An antibody Fv against a bacterial DUF779 domain-containing protein

The surface that this antibody covers on its target, a bacterial DUF779 domain-containing protein, combines an accessible strand, a helix bearing aromatic side chains, and a rim of loops with scattered charges. It offers backbone to pair with, nonpolar patches to cover and partners for salt bridges.

Target sequence: MVETLSILKPGPIEEFPDLVYVLKHPGTGRYGCFCHDGVHGLACFSTEGGAFRFSEWIDLSGMQSLEMSFDEAREVAKGRPMPVVALMLLDSIREPKVHFVR

Starting design: VH: QVQLVESGGGVVRPGRSLRLSCAASGFTFSVGPSNWVRQAPGKGLEWVAYIKSDGSKKYYRDSVKGRFTISRDDSKNTLYLQMNSLRTEDTAVYYCARRQFKIISGEIRPEYEEVWGLGTTVTVSS VL: DIVMTQSPLSLSVTPGEPASISCRSSQSLYREVLGYMLDWYLQKPGHSPQLLIYLDSMRASGVPDRFSGSGSGTEYTLKISRVEAEDVGVYYCMQTYQFPYTFGQGTKLEIK

The two are predicted to dock like this:
């Protein structure tokens, strides 16, 4: 019904930048992820400095920041196994912006 | 489940040395940074020393700099605190603490968990 | 060094009632991306400390949702929505903004 389609209409657009940084461990191929309010997402950042700061906090050696487009990051998130269901912009980890990919 | 067990405490006179060990068992997480924290009898918590997960950075409270050395031996999954030139004010229960996070379905997820040992008692008295 | 000041130093709470513990830092603990680098611990009688809240408002694994943290600038608050008997002990705030890490002096919580 039409009401079902209105549920799909976008609320306020989550403002993701055209380019984002994600964290990847080149030796294992694993990505940095985050869980906020029960939602698991691929971590991404507007700036390399922000990605570095998060990487230092989690204290995992060997993590590499990778710049990619929003569309590329969305595809990376879609390819991650459960429980990852979203792309998360963590420019503030207290208030992540969430883009669901499933 | 990860457990941390400290050992090496005891009663010593001022000026002597002790080495504390903190052995970890039960491997379910990648290792994060480790800390030593102490608590004098009837007092609050006091941070003593920190070591980064790869051992590349070490920090100490001012009152122990030059006397205490934090180190780790990854092959034994053990954290150490070498305490030289002990003073009566070093009397405390010493705890080790380690940050933990999970790898879930091939992804690195910092599910923030901090594991503490049960403590080992150091008494420095004349 | 960053001085952490807790208030009150002790409180006595009827089971089922809320409790609130404050912590004030001598400077801002804010870091971009991470927010406020302030942790809360509980040390139950006869036990080692346990992490309750990290980065001001994030609950550690396994911590009940009756515990919540908040704050900004130099003022931070731990709230327990309904105190239970198992919540007795000494609560500490600790800043991880810079070395040396420093604890508050502790707040003893007791059941009436």

All structures here are computed, and binding outcomes are judged from those modelled interfaces rather than measured. Numbering is sequential along each chain, with antibody residues marked heavy or light.

At the start, CDR-H3 lies along the target strand, where heavy I108 forms backbone hydrogen bonds with target Y31 and C33. CDR-H2 holds target D59, while the light chain gathers around target R53 and W57 on the helix and reaches the loop carrying target I93 and R94.

Round 1 makes two replacements in light CDR-L1, G to L at position 35 and Y to R at position 36, and brings a large predicted loss. Both original residues only graze target R94, and the variant cannot be placed reliably on the target. Lost glycine flexibility or repulsion between arginines could be responsible, but there are no dependable contacts to decide the matter.

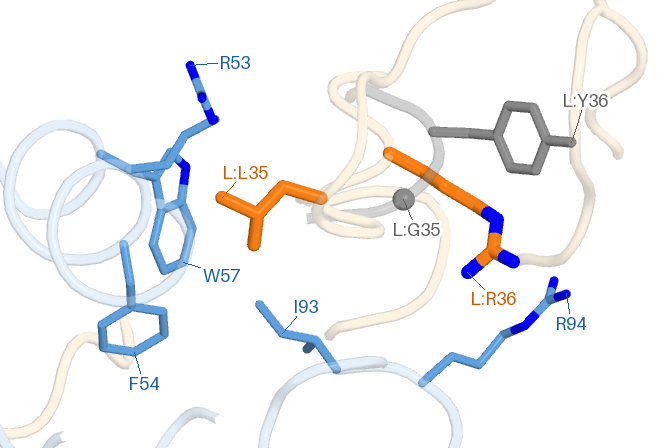
Light G to L at position 35 and Y to R at position 36 near target I93 and R94, with old side chains gray, new ones orange and target residues blue. In every panel, a dashed line is a polar contact in that particular model; only those that persist from model to model count as bonds in the text.

Round 2 combines heavy S to L at position 105 with light V to Y at position 33 and G to Y at position 35. The set is predicted to weaken binding. Heavy L105 rests against target P81 and M82 but lacks the serine's hydrogen bond. Light Y33 trades a backbone bond with target I93 for a hydrogen bond to target T47, light Y35 meets target S92 and R94, and light E32 loses its salt bridge to target R53. The added bulk apparently does not repay the polar links it displaces.

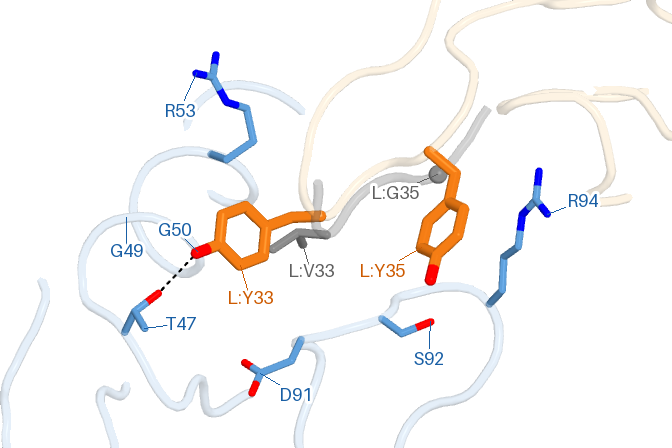
Light V to Y at position 33 and G to Y at position 35, with target T47, R53, S92 and R94.

In round 3, heavy I to E at position 103 joins light V to F at position 33 and L to E at position 34, and the predicted effect is negative. Heavy E103 turns a packing contact with target R30 into a salt bridge. Light F33, however, gives up the backbone bond to target I93, and light E34 puts a charge against target W57, where leucine lay. The bridge from light E32 to target R53 also disappears, leaving several possible causes.

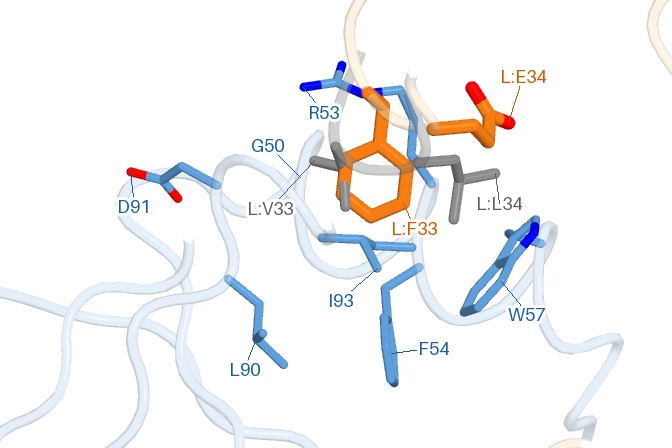
Light V to F at position 33 and L to E at position 34, beside target F54, W57 and I93.

Round 4 changes heavy S to Y at position 53, in CDR-H2, and is predicted to diminish binding. The serine hydrogen bonds to both the side chain and backbone of target D59. Tyrosine keeps the bond made by its own backbone and reaches on to target L60 and S61. A small hydroxyl seated close to the aspartate seems worth more than this wider reach.

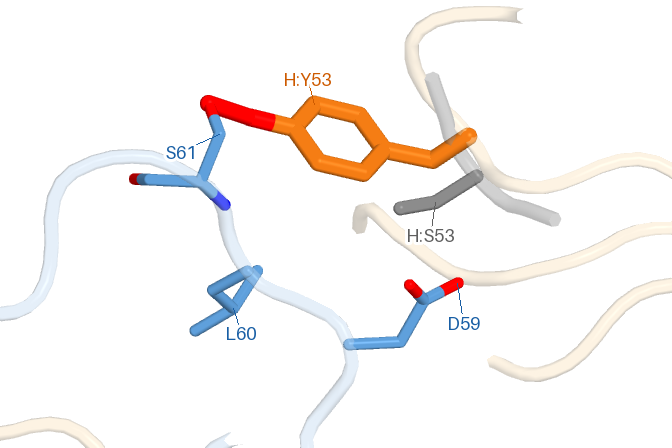
Heavy S to Y at position 53, with target D59, L60 and S61.

Round 5 pairs heavy S to Y at position 53 with light L to Q at position 34, for a large predicted loss. The original residues engage target D59 and W57 respectively, and no trustworthy arrangement emerges for the variant. Since tyrosine alone costs less, the polar glutamine probably adds to the damage.

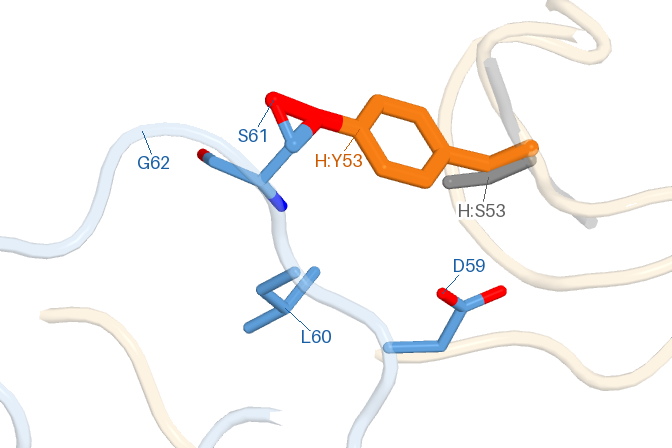
Heavy S to Y at position 53, beside the target loop from D59 to G62.

Round 6 tries heavy I to L at position 103 and light L to I at position 34, leaving predicted binding essentially unchanged. Heavy position 103 eases away from target R30, while light I34 covers target W57 as leucine did. Both sites appear to tolerate a different nonpolar shape of the same size. Neither replacement is kept.

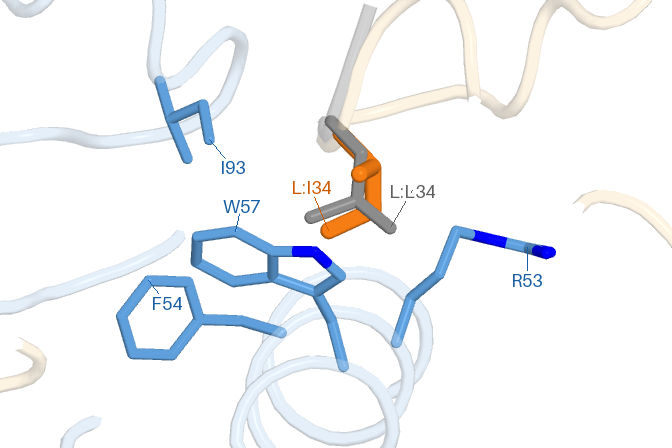
Light L to I at position 34, with target R53, F54 and W57.

Round 7 introduces heavy S to F at position 53 and light L to Y at position 55. The predicted effect is strongly negative. Phenylalanine has no hydroxyl to offer target D59, and tyrosine enlarges a CDR-L2 residue that fitted against target W57 and I93. The modelled complex is too uncertain to show which matters, and the starting design remains the best design so far.

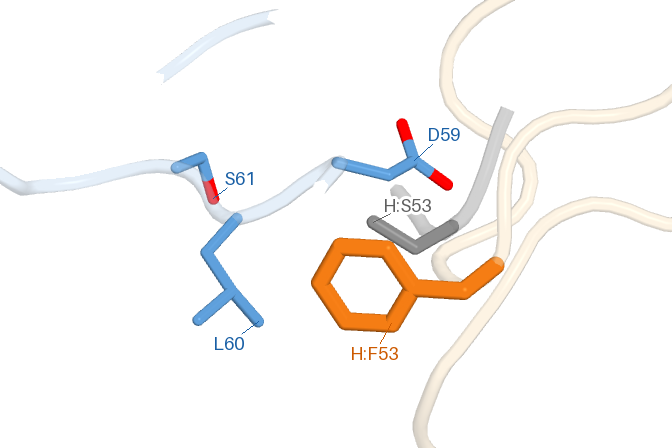
Heavy S to F at position 53, near target D59, L60 and S61.

Round 8 changes heavy R to Y at position 109, in CDR-H3, and yields a predicted gain. Arginine touches target C35 and H40 and hydrogen bonds to the histidine. Tyrosine does the same while also covering target C33 and F34. Its flat ring plausibly suits this largely nonpolar stretch of strand, with the hydroxyl available for polar contact. This variant becomes the best design so far.

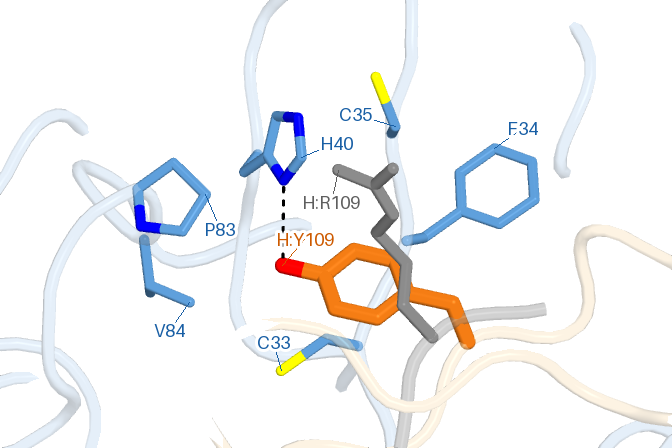
Heavy R to Y at position 109, with target C33, F34, C35 and H40.

Round 9 brings heavy F to M at position 101, heavy G to D at position 106 and light G to E at position 35. Together they are predicted to weaken binding. Methionine retains the contacts with target I58 and L60, and the new acids form salt bridges, heavy D106 with target R30 and light E35 with target R94. Against that, heavy position 106 loses its backbone bond to target R30, and heavy Y112 leaves target W57. Salt bridges that compete with water may be poor payment for two flexible glycines.

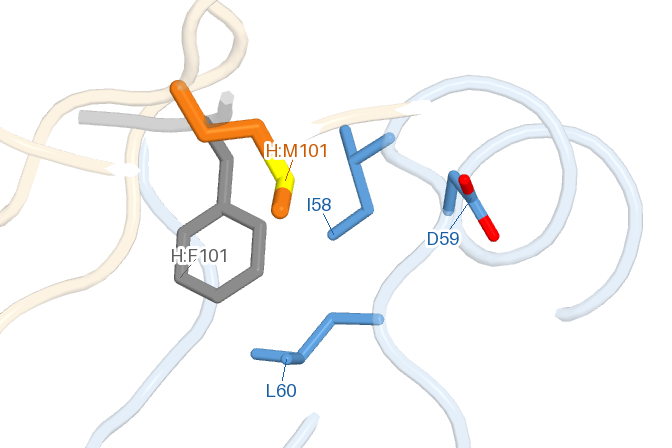
Heavy F to M at position 101, beside target I58, D59 and L60.

In round 10, heavy P to L at position 110 and light E to P at position 32 are predicted to boost binding greatly. Heavy P110 sits against target F34, F54 and W57 but has no amide hydrogen to donate. Leucine contacts target G32 and F54 and adds a backbone hydrogen bond with target C33. Heavy R99 now bonds to the backbone of target W57 and I58, and heavy E111 reaches target F34. Light P32 stays against target R53 without the former salt bridge. Extended strand pairing is an attractive explanation, though neither replacement is tested alone. Both are carried forward.

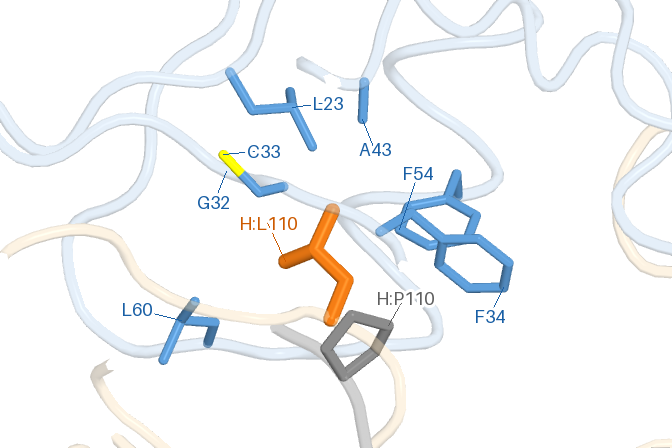
Heavy P to L at position 110, among target G32, C33, F34 and F54.

Round 11 changes heavy L to S at position 110, and a large predicted loss follows. Serine preserves the backbone bond with target C33 and still touches target F54, but it loses target G32, and neighbouring heavy E111 lets go of target F34 and C35. The backbone bond thus seems insufficient without a substantial nonpolar side chain to seat the loop.

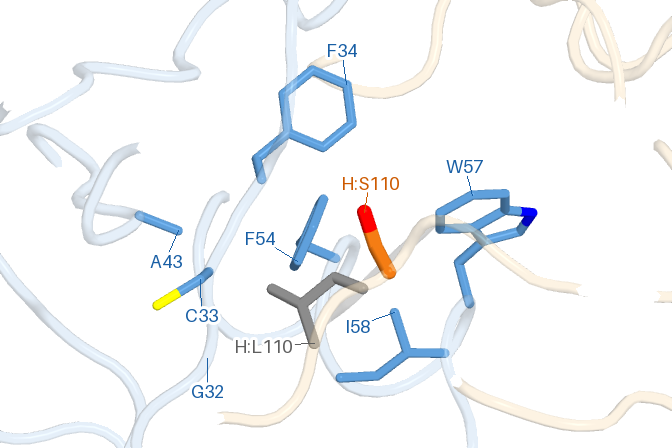
Heavy L to S at position 110, with target G32, C33 and F54.

Round 12, heavy P to S at position 33 in CDR-H1, has a neutral predicted effect. Proline's packing against target D59 gives way to a hydrogen bond from the serine backbone, while heavy K52 loses its packing on the same aspartate. The changes seem to cancel, and the variant is set aside.

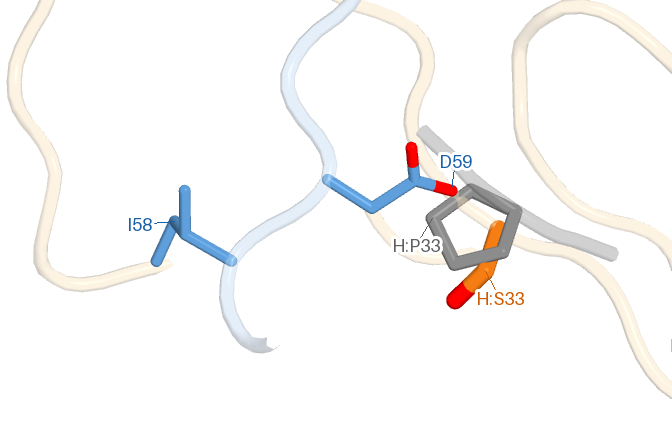
Heavy P to S at position 33, next to target I58 and D59.

Round 13 makes three heavy replacements, I to E at position 103, L to I at position 110 and E to I at position 111. The result is a predicted loss. Heavy E103 again bridges to target R30, and heavy I110 keeps the bond with target C33. Heavy I111, though, lacks the glutamate's hydrogen bond to the backbone of target C35, and heavy Y109 withdraws from target F34 and C35. A looser hold on the strand may outweigh the new charge pair.

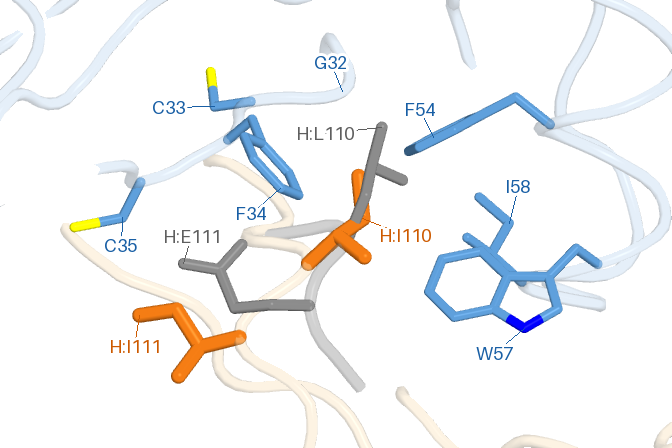
Heavy L to I at position 110 and E to I at position 111, with target C33, F34, C35 and F54.

Round 14 combines heavy I to V at position 108, heavy Y to P at position 109 and light R to Q at position 31, and is predicted to diminish binding sharply. Valine maintains the backbone pairing but no longer reaches target R30. Proline merely brushes target C33, abandoning the tyrosine's broad contact and its bond to target H40, and heavy E111 detaches too. Light position 31 is marginal to target R53 either way, so the CDR-H3 changes are the likelier cause.

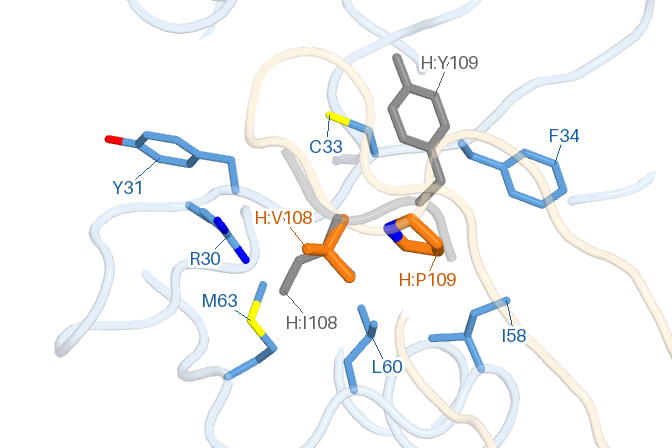
Heavy I to V at position 108 and Y to P at position 109, along target R30, Y31, C33 and F34.

In round 15, the heavy chain receives P to S at position 33, I to L at position 103 and Y to Q at position 112. The predicted effect is positive. Heavy S33 has less contact with target D59 than proline did, while heavy L103 and Q112 keep their predecessors' partners, target R30 and W57. These local contacts do not explain the gain. It may come from new packing elsewhere, of heavy F29 on target R30, heavy R99 on target I58 and heavy I108 on target H25. All three replacements enter the best design so far.

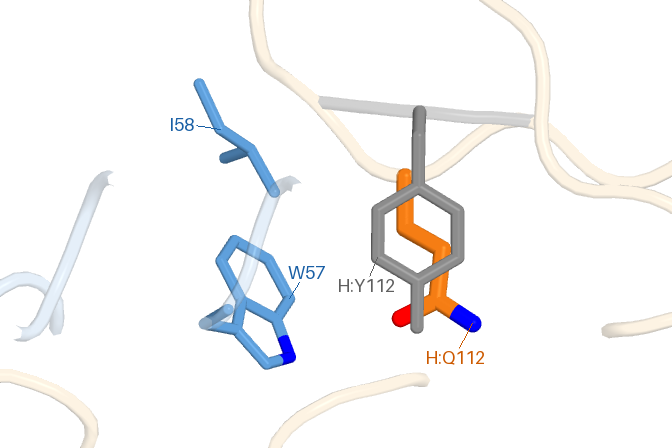
Heavy Y to Q at position 112, beside target W57 and I58.

Round 16 tries heavy F to Y at position 29 and heavy S to P at position 105, which are predicted to weaken binding severely. Heavy F29, in CDR-H1, nestles against target H25, T28 and R30, whereas tyrosine finds no lasting contact. Proline forfeits the serine's hydrogen bond to the backbone of target M82 and scarcely meets target P81. Two footholds go together, so their shares cannot be separated.

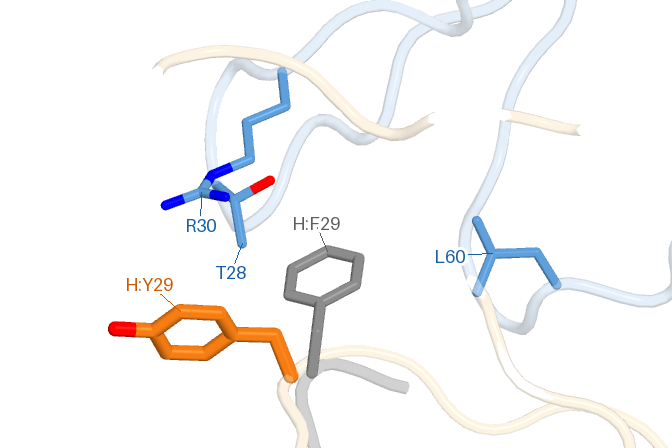
Heavy F to Y at position 29, near target T28, R30 and L60.

Round 17 changes heavy L to I at position 103, S to G at position 105 and I to Y at position 108, and predicted binding stays about level. Heavy I103 still meets target R30. Heavy Y108 preserves the strand pairing, adding contact with target M63 and a hydrogen bond to target T28, while glycine drops the bond to target M82. These effects may offset each other, and none of the replacements is retained.

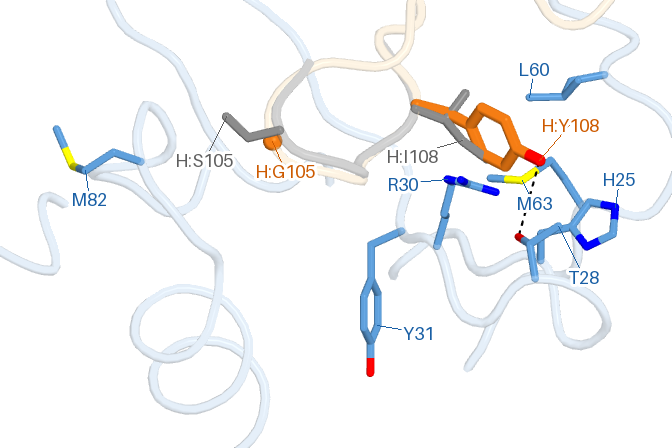
Heavy I to Y at position 108 and S to G at position 105, with target H25, T28, M63 and M82.

Round 18 changes light L to K at position 34, producing a large predicted loss. Leucine lies against target R53, F54 and W57, but lysine keeps only the tryptophan, and heavy R99 loses its hold on target W57 and I58. A charge seems ill suited to this aromatic patch, consistent with the earlier variants containing glutamate or glutamine here.

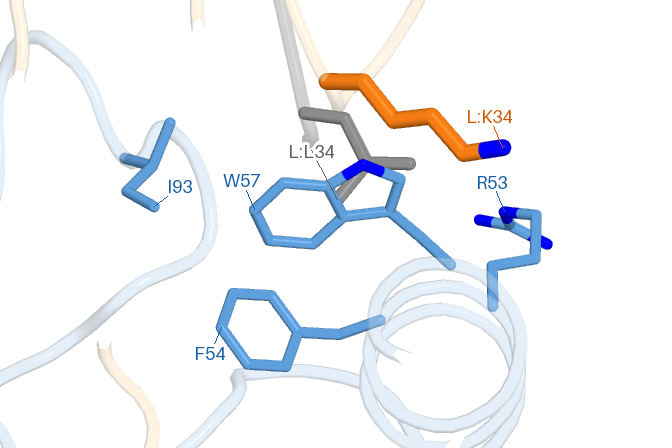
Light L to K at position 34, among target R53, F54, W57 and I93.

The best design overall comes from round 15, with a confidently modelled interface and a large predicted gain over the start. It carries heavy S33, L103, Y109, L110 and Q112, together with light P32.

Final design: VH: QVQLVESGGGVVRPGRSLRLSCAASGFTFSVGSSNWVRQAPGKGLEWVAYIKSDGSKKYYRDSVKGRFTISRDDSKNTLYLQMNSLRTEDTAVYYCARRQFKLISGEIYLEQEEVWGLGTTVTVSS VL: DIVMTQSPLSLSVTPGEPASISCRSSQSLYRPVLGYMLDWYLQKPGHSPQLLIYLDSMRASGVPDRFSGSGSGTEYTLKISRVEAEDVGVYYCMQTYQFPYTFGQGTKLEIK

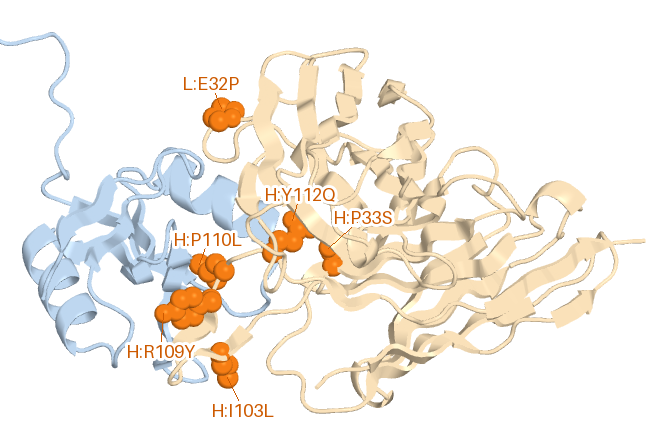
The whole final complex, with the target pale blue, the antibody pale orange and side chains that differ from the start as orange spheres.

Against this target, the predictions favor a CDR-H3 that pairs its backbone with target Y31 and C33 and covers the adjoining surface. That means a sizeable hydrophobic or aromatic residue at heavy 108, tyrosine at heavy 109 reaching target H40, leucine at heavy 110 against target F54, and glutamate at heavy 111 bonding to target C35. Around this core they favor a small hydroxyl at heavy 53 for target D59 and a branched nonpolar residue at light 34 for target W57. The preferred design also keeps heavy F29 against target H25, the backbone bond from light V33 to target I93, and salt bridges from heavy K52, heavy E107 and light D56 to target D59, R80 and R94 respectively.

The predictions disfavor aromatic rings at heavy 53, polar or charged side chains at light 34 and serine at heavy 110. With less certainty, because the replacements come in groups, they also disfavor proline at heavy 105 or 109, aromatic rings at light 33 and any of the tested substitutes for light G35. No variant that adds a salt bridge at the rim achieves a predicted gain, so preserving backbone pairing and close nonpolar fit takes priority.